The surface covered by this binder lies on an Ig-like C2-type domain of human cardiac myosin-binding protein C. It combines a loop bearing lysine and tryptophan, a cluster of hydrophobic side chains beside short helices, and a stretch of β-strands with both charged and nonpolar groups. The binder is an antibody Fv with a heavy chain (HC) and a light chain (LC). All structures and outcomes discussed here come from prediction, and none has been measured.

Target sequence: PIGLFVMRPQDGEVTVGGSITFSARVAGASLLKPPVVKWFKGKWVDLSSKVGQHLQLHDSYDRASKVYLFELHITDAQPAFTGSYRCEVSTKDKFDCSNFNLTV

Starting design: VH: EVQLVESGGGLVQPGGSLRLSCAASGFTVSDYYMNWVRQAPGKGLEWVGQIEYLFGDTTTHYAESVKGRFTISRDDSKNSLYLQMNSLKTEDTAVYYCARESDYGEPGMDYWGQGTTVTVSS VL: DIVMTQTPLSLSVTPGQPASISCKSSQSLLYKYIDDYLNWVLQKPGQSPQRLIYEVSNRVSGVPDRFSGSGSGTDFTLKISRVEAEDVGVYYCMQDKGYPTFGQGTKLEIK

A model of the two together, with the target as the first chain:
Amino acid sequence: PIGLFVMRPQDGEVTVGGSITFSARVAGASLLKPPVVKWFKGKWVDLSSKVGQHLQLHDSYDRASKVYLFELHITDAQPAFTGSYRCEVSTKDKFDCSNFNLTV
Amino acid sequence: EVQLVESGGGLVQPGGSLRLSCAASGFTVSDYYMNWVRQAPGKGLEWVGQIEYLFGDTTTHYAESVKGRFTISRDDSKNSLYLQMNSLKTEDTAVYYCARESDYGEPGMDYWGQGTTVTVSS
Amino acid sequence: DIVMTQTPLSLSVTPGQPASISCKSSQSLLYKYIDDYLNWVLQKPGQSPQRLIYEVSNRVSGVPDRFSGSGSGTDFTLKISRVEAEDVGVYYCMQDKGYPTFGQGTKLEIK
Repeated sequence: PIGLFVMRPQDGEVTVGGSITFSARVAGASLLKPPVVKWFKGKWVDLSSKVGQHLQLHDSYDRASKVYLFELHITDAQPAFTGSYRCEVSTKDKFDCSNFNLTV
Repeated sequence: EVQLVESGGGLVQPGGSLRLSCAASGFTVSDYYMNWVRQAPGKGLEWVGQIEYLFGDTTTHYAESVKGRFTISRDDSKNSLYLQMNSLKTEDTAVYYCARESDYGEPGMDYWGQGTTVTVSS
Repeated sequence: DIVMTQTPLSLSVTPGQPASISCKSSQSLLYKYIDDYLNWVLQKPGQSPQRLIYEVSNRVSGVPDRFSGSGSGTDFTLKISRVEAEDVGVYYCMQDKGYPTFGQGTKLEIK
């Protein structure tokens, strides 16, 4: 089984106090339901539990292209946010993930 | 330069409580995942739990063997990590280590303290 | 929990000779098409544990190149090409795919 990503998040750099967005695109044409996306820092830190003034998650779907867009927005970046991240995508019967790094 | 110094171990009876401390220097505790790992006499290593602070929120994780009895906390003003141990059992007898963990560079538990000994016996 | 099983539990080696330690996990350590979450840790006599290898085969800075790790999935190996006196201690494999668990340890001694 081959991957679900049309576009994978890329490594990023941001200055302390700055903002950065990581994006993933997933083809939806063959999907009966929206894919489930999870964002992690490191092994276990599920970023949905960290949403707040520094971090937001957004999803959207383009009906013309049938592509889902998933975004991780980081604001007022701090040195502790440096590290490895990943984006996990699940459908009914498939799973894929993509690693990326942030340097602050 | 990076140092972790555990303290607070001692002899305690089953059902008792004890609080361990881990004083950190050379880095800021809240910038890292911080772990407690223990080693029973003559036995191997056993992970106890982890605390992290990211994006304005603190999260803790615990091994099943200690969940509900142990609590990890930190005091940023003292750059210190704590392990509160309640309802202690004889199988909790061990040397307890604190360990710093990073997912940057060389990921994993990169610095360990010298350990502090907890003995739980009647 | 993922159970880690090491063999042998004890190893006595003449200086300059190779040593090999096996580690098997009760389930695959390959996390969803990402790297295997397998580490090697050494605890020298009277000392705290110290990290040797992360993600199967990557040596931590300062670890001599005579240490090498290999393997995938459920089967992993640590090799020391030429054992030296400073290598004595207990070697643990450790997985961190889930909450960390350690093997029983392999005690390495010099004859």

Numbering is sequential along each chain, not by an antibody scheme, and residues marked HC or LC belong to the binder. In the starting model, CDR-H2 meets the target's hydrophobic cluster and Lys50, while CDR-H3 reaches target Lys41 to Lys43, Thr82 and Gly83. CDR-L1 lies over the strands around target Glu88 and Phe95, and CDR-L3 sits beside target Trp44. Each trial makes one mutation in the best design so far, called the reference.

Trial 1 makes LC Tyr99Phe in CDR-L3 and scores level with the reference. Either ring rests against target Trp44, which suggests that the hydroxyl adds little. A contact between HC Tyr33 and target Val45 also disappears, at no evident cost. The mutation is not kept.

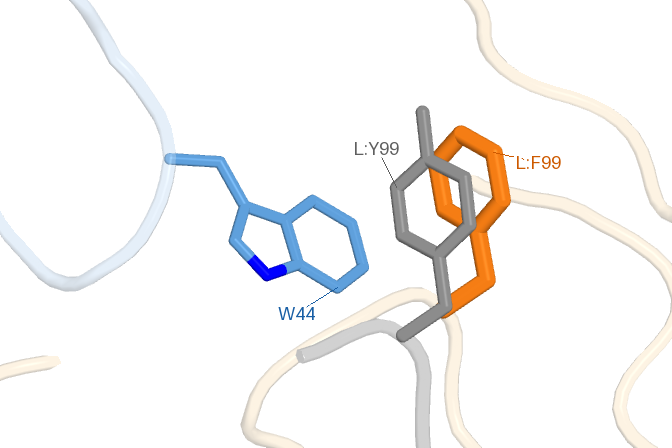
LC Tyr99Phe beside target Trp44, with the old side chain in gray, the new one in orange and target residues in blue. Each close-up shows one of several predicted models, with close polar atoms joined by dashes; only those that persist from model to model count as bonds in the text.

In trial 2, LC Tyr33Phe in CDR-L1 leaves the prediction about the same. Tyrosine leans on target Phe95, whereas phenylalanine finds no lasting partner, and HC Tyr33 again loses target Val45. Neither contact appears essential, and the reference stands.

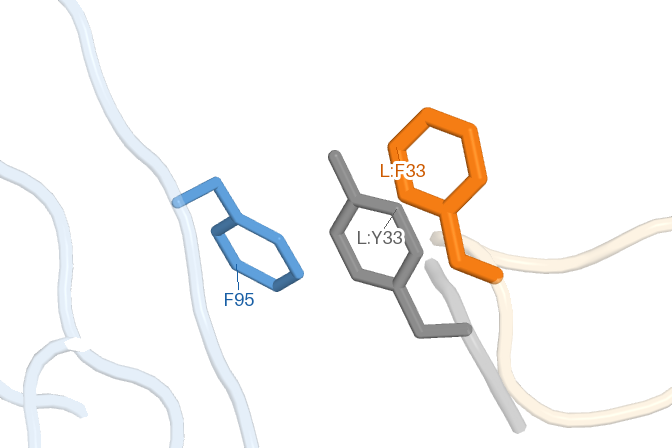
LC Tyr33Phe with target Phe95.

Trial 3, LC Pro100Lys in CDR-L3, brings no appreciable change in score. Proline touches target Trp44, but lysine makes no steady contact. HC Gln50 and LC Tyr99 also let go of that tryptophan, and HC Glu101 loses its salt bridge to target Lys43. Several contacts can thus vanish from a model with little effect on its ranking. Proline stays.

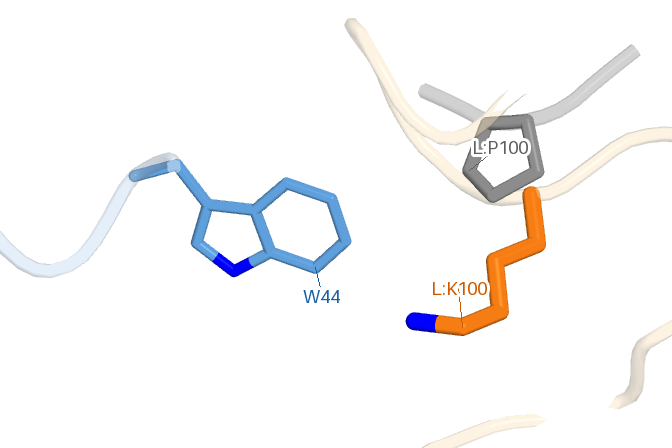
LC Pro100Lys with target Trp44.

Trial 4 introduces HC Tyr104Asn in CDR-H3, and the result is a large predicted loss. The tyrosine lies against target Thr82 and Gly83; with asparagine, the complex can no longer be modelled with confidence. Glycine leaves its backbone open to a broad side chain, and a short polar amide probably cannot cover that surface. The mutation is discarded.

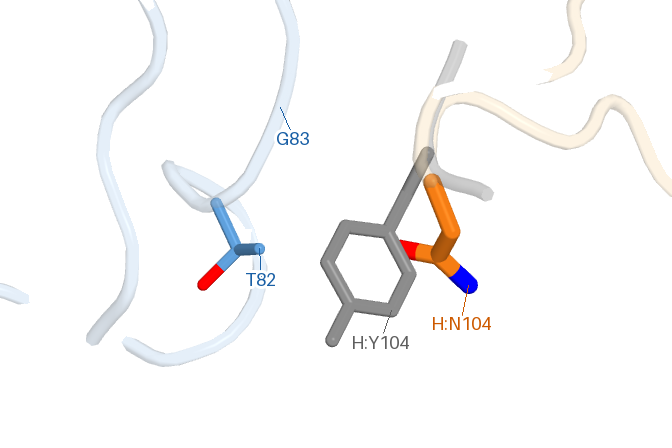
HC Tyr104Asn with target Thr82 and Gly83.

With LC Lys32Ile in CDR-L1, trial 5 roughly ties the reference. The salt bridge to target Glu88 goes, while isoleucine preserves the contact with target Phe95. One reading is that the ion pair is worth little, since charged groups must give up favorable interactions with water in order to meet. Lysine is retained.

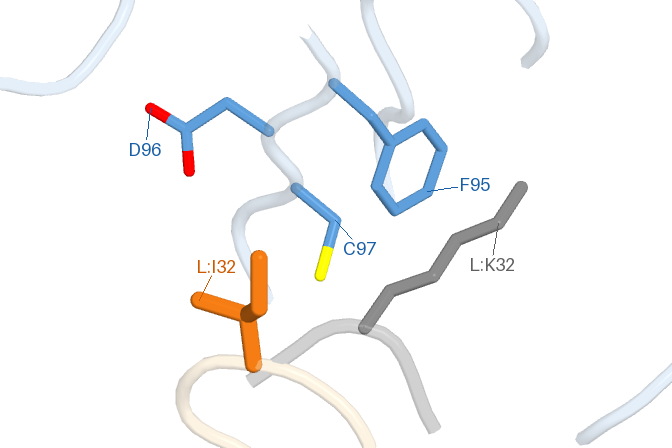
LC Lys32Ile with target Phe95, Asp96 and Cys97, the old binder superimposed on the new pose.

Trial 6 tests HC Asp103Gln in CDR-H3, which scores far below the reference. Aspartate forms a salt bridge with target Lys41 and sits against target Gly42, hydrogen bonding to its backbone. The glutamine variant yields no reliable binding geometry. Being neutral and longer, glutamine likely spoils both the charge pairing and the spacing, although this trial cannot separate the two. Aspartate stays.

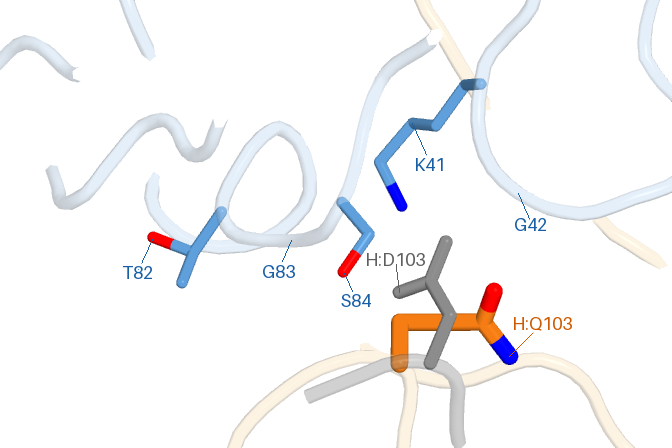
HC Asp103Gln with target Lys41, Gly42, Thr82, Gly83 and Ser84.

In trial 7, HC Leu54Arg in CDR-H2 is expected to reduce affinity sharply. Leucine nestles against target Lys41 and Val45, and once arginine replaces it the binder's placement becomes uncertain. A long cationic side chain plausibly suits neither the nonpolar contact nor the neighboring lysine. The reference is unchanged.

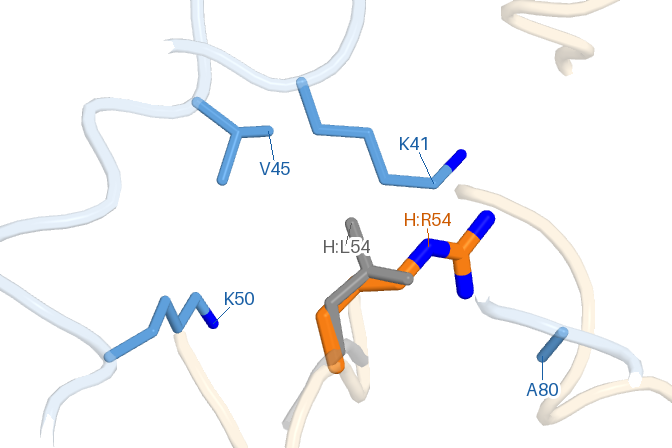
HC Leu54Arg with target Lys41, Val45, Lys50 and Ala80.

Trial 8 makes HC Ser102Thr in CDR-H3 and gives a predicted gain. Neither residue keeps a steady hold on the target, so direct contacts do not explain the result. Threonine is β-branched and restricts the backbone more than serine, so it may steady the loop next to HC Asp103 and HC Tyr104. This variant becomes the reference.

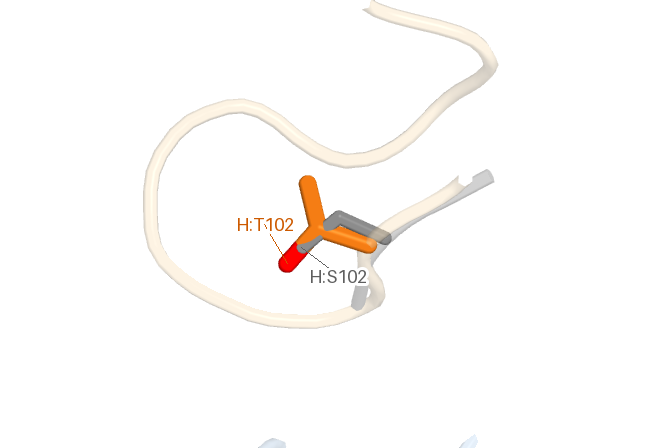
HC Ser102Thr, with no target residue near enough to be drawn.

Trial 9, LC Lys97Tyr in CDR-L3, scores on a par with the new reference. Lysine only grazes target Trp44, whereas the variant has backbone hydrogen bonds to it at both LC Tyr97 and LC Asp96. HC Asp31 also gains contact with target Pro79, while HC Gln50 loses target Trp44. The added bonds bring no net advantage, and the mutation is dropped.

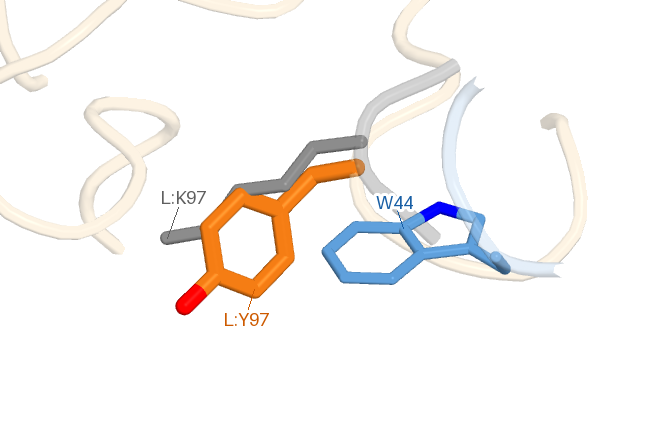
LC Lys97Tyr with target Trp44.

In trial 10, LC Ile34Gly in CDR-L1 is inferior by the score. Isoleucine rests on target Cys97, and glycine has no side chain to replace it. LC Tyr31 and LC Lys32 both lose target Glu88, and a salt bridge from HC Asp57 to target Lys50 also goes. Glycine may loosen the loop as well as remove a nonpolar contact. Isoleucine is kept.

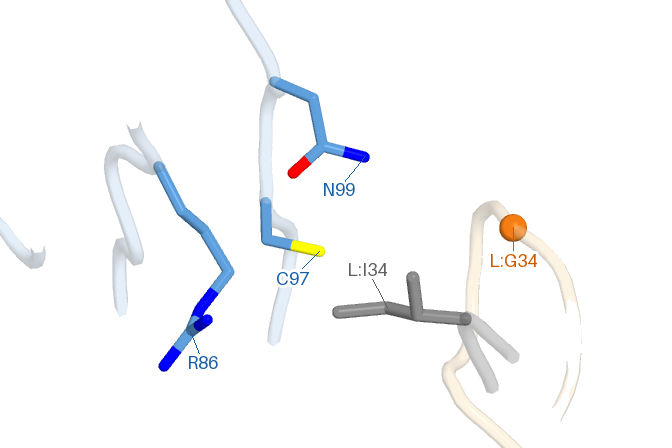
LC Ile34Gly with target Arg86, Cys97 and Asn99.

Trial 11 introduces HC Leu54Ser, and the modelled interface deteriorates greatly. In the reference, leucine touches target Lys41, Val45 and Ala80, but serine touches only target Lys50. Since a small polar residue and a large charged one both fare badly here, the site seems to need a medium-sized hydrophobic side chain. Leucine remains.

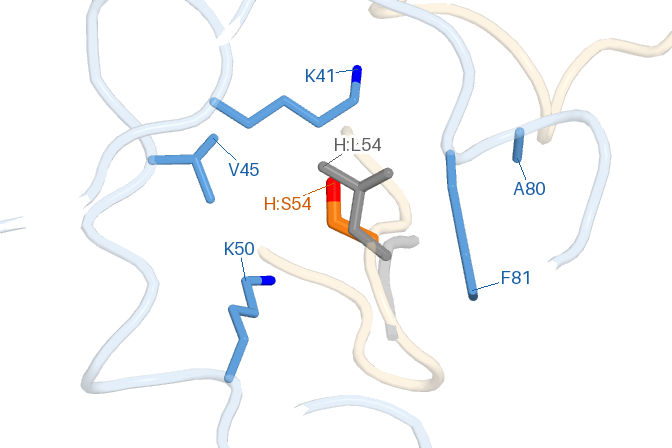
HC Leu54Ser with target Lys41, Val45, Lys50, Ala80 and Phe81.

Trial 12 tests HC Glu52Tyr in CDR-H2, which scores above the reference. Glutamate's salt bridge to target Lys50 gives way to a tyrosine lying against target Val45. Nearby, HC Tyr53 now touches and hydrogen bonds to target Gln78, and HC Asp31 reaches target Pro79. In exchange, HC Gln50 leaves target Trp44, HC Leu54 leaves target Ala80, and HC Asp57 loses a backbone hydrogen bond with target Lys50. The benefit may come from the new nonpolar contact, from a resettling of the loop, or from both. The reference now carries HC Glu52Tyr/Ser102Thr.

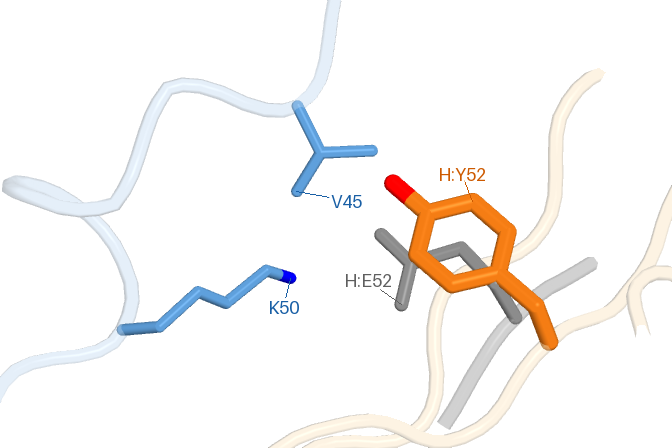
HC Glu52Tyr with target Val45 and Lys50.

In trial 13, LC Leu38Phe in CDR-L1 makes essentially no predicted difference. Neither side chain engages the target consistently, so the larger ring seems to be accommodated without helping. It is not carried forward.

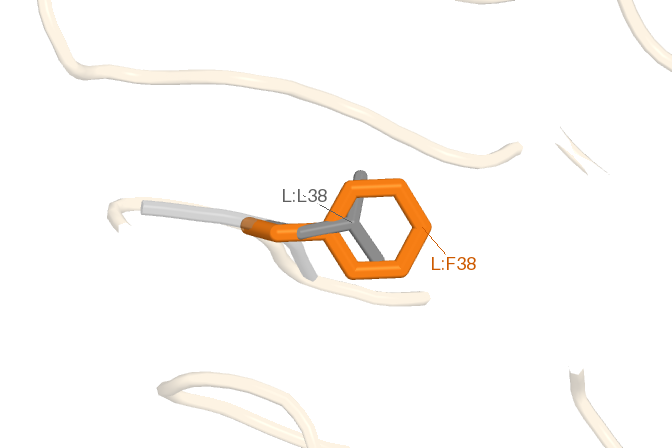
LC Leu38Phe, with no target residue within drawing distance.

Trial 14, HC Tyr52Arg, produces a predicted loss. Arginine still reaches target Val45, but HC Thr59 loses its hydrogen bond to target Lys50. Touching the valine is evidently not enough. A positive charge may disturb the lysine with which glutamate once paired, whereas tyrosine offers contact without repulsion. Tyrosine stays.

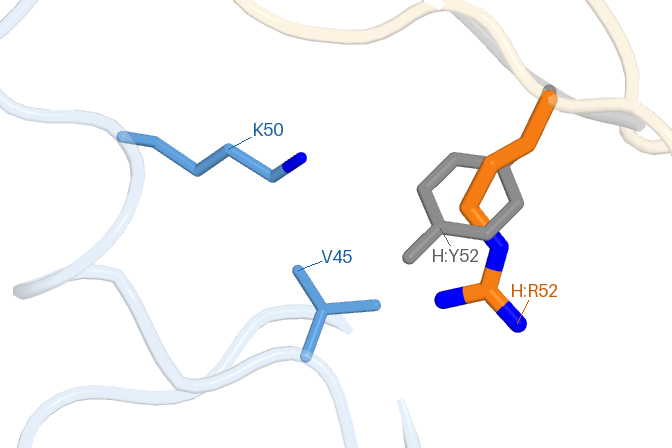
HC Tyr52Arg with target Val45 and Lys50.

Trial 15 makes HC Phe55Gln in CDR-H2 and is far inferior by the score. The phenyl ring sits among target Leu47, Lys50, His54, Leu55, Ile74, Phe81 and Tyr85, a largely hydrophobic pocket. With glutamine, no dependable arrangement of the complex emerges. An amide presumably fills this space poorly and is costly to bury without hydrogen-bond partners. Phenylalanine is retained.

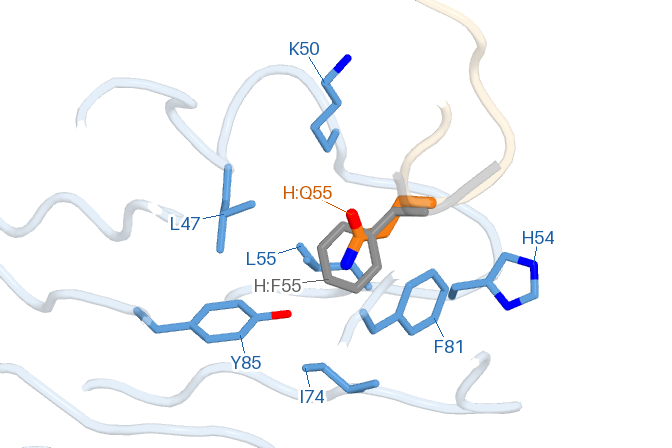
HC Phe55Gln with target Leu47, Lys50, His54, Leu55, Ile74, Phe81 and Tyr85.

In trial 16, HC Tyr104Leu scores about even with the reference. Tyrosine here contacts target Thr82, Gly83 and Asn101 and hydrogen bonds to target Thr103. Leucine covers target Gly83, Ser84 and Asn101 without that bond. Set beside the asparagine result, which comes from an earlier reference, this suggests that nonpolar bulk matters more than the ring or its hydroxyl. The reference stands.

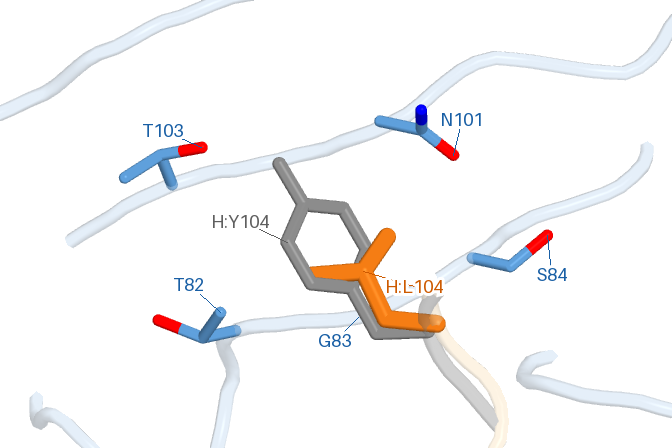
HC Tyr104Leu with target Thr82, Gly83, Ser84, Asn101 and Thr103.

Trial 17 introduces HC Tyr53Ser in CDR-H2, with little expected effect on affinity. Tyrosine hydrogen bonds to target Gln78 and lies against both it and target Ala80. Serine merely brushes that alanine, but HC Leu54 regains contact with it, perhaps in compensation. The bond to target Gln78 is therefore unlikely to be the sole source of the gain in trial 12. The mutation is not adopted.

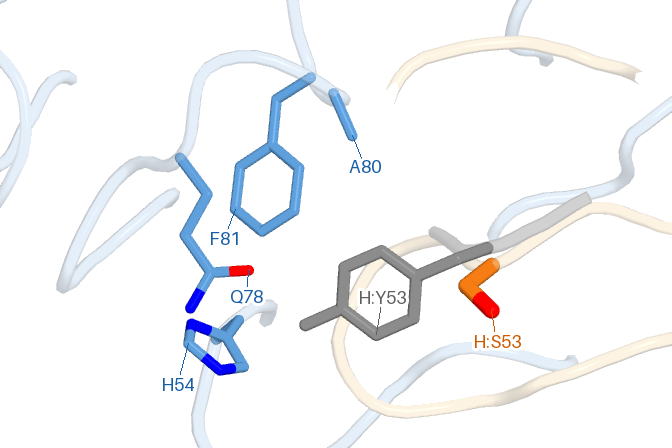
HC Tyr53Ser with target His54, Gln78, Ala80 and Phe81.

The best design overall is HC Glu52Tyr/Ser102Thr with the LC unchanged. It scores far above the starting design, and its interface is predicted with confidence.

Final design: VH: EVQLVESGGGLVQPGGSLRLSCAASGFTVSDYYMNWVRQAPGKGLEWVGQIYYLFGDTTTHYAESVKGRFTISRDDSKNSLYLQMNSLKTEDTAVYYCARETDYGEPGMDYWGQGTTVTVSS VL: DIVMTQTPLSLSVTPGQPASISCKSSQSLLYKYIDDYLNWVLQKPGQSPQRLIYEVSNRVSGVPDRFSGSGSGTDFTLKISRVEAEDVGVYYCMQDKGYPTFGQGTKLEIK

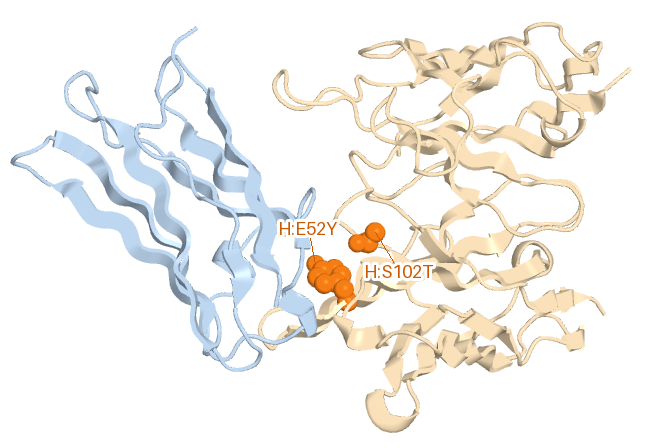
The whole final complex, with the target in pale blue, the binder in pale orange and the side chains of HC Glu52Tyr/Ser102Thr as orange spheres.

Against this target, the predictions favor a binder anchored by CDR-H2 and CDR-H3. In CDR-H2, they favor phenylalanine at HC 55 for the hydrophobic pocket and leucine at HC 54 against target Lys41 and Val45. At HC 52, tyrosine beside target Val45 is preferred to either glutamate or arginine. In CDR-H3, they favor aspartate at HC 103, which pairs with target Lys41 and bonds to the backbone of target Gly42 and Ser84. HC 104 calls for a bulky, largely nonpolar side chain over target Gly83, with tyrosine and leucine serving about equally. Threonine is preferred to serine at HC 102, possibly through its effect on loop shape.

On the LC, the predictions favor keeping isoleucine at position 34 against target Cys97, while the substitutions tried at LC 32, 33, 38, 97, 99 and 100 make little difference, as does serine at HC 53. The changes to avoid are polar or charged replacements at HC 54, polar amides at HC 55 and HC 104, loss of the aspartate at HC 103, arginine at HC 52, and glycine at LC 34.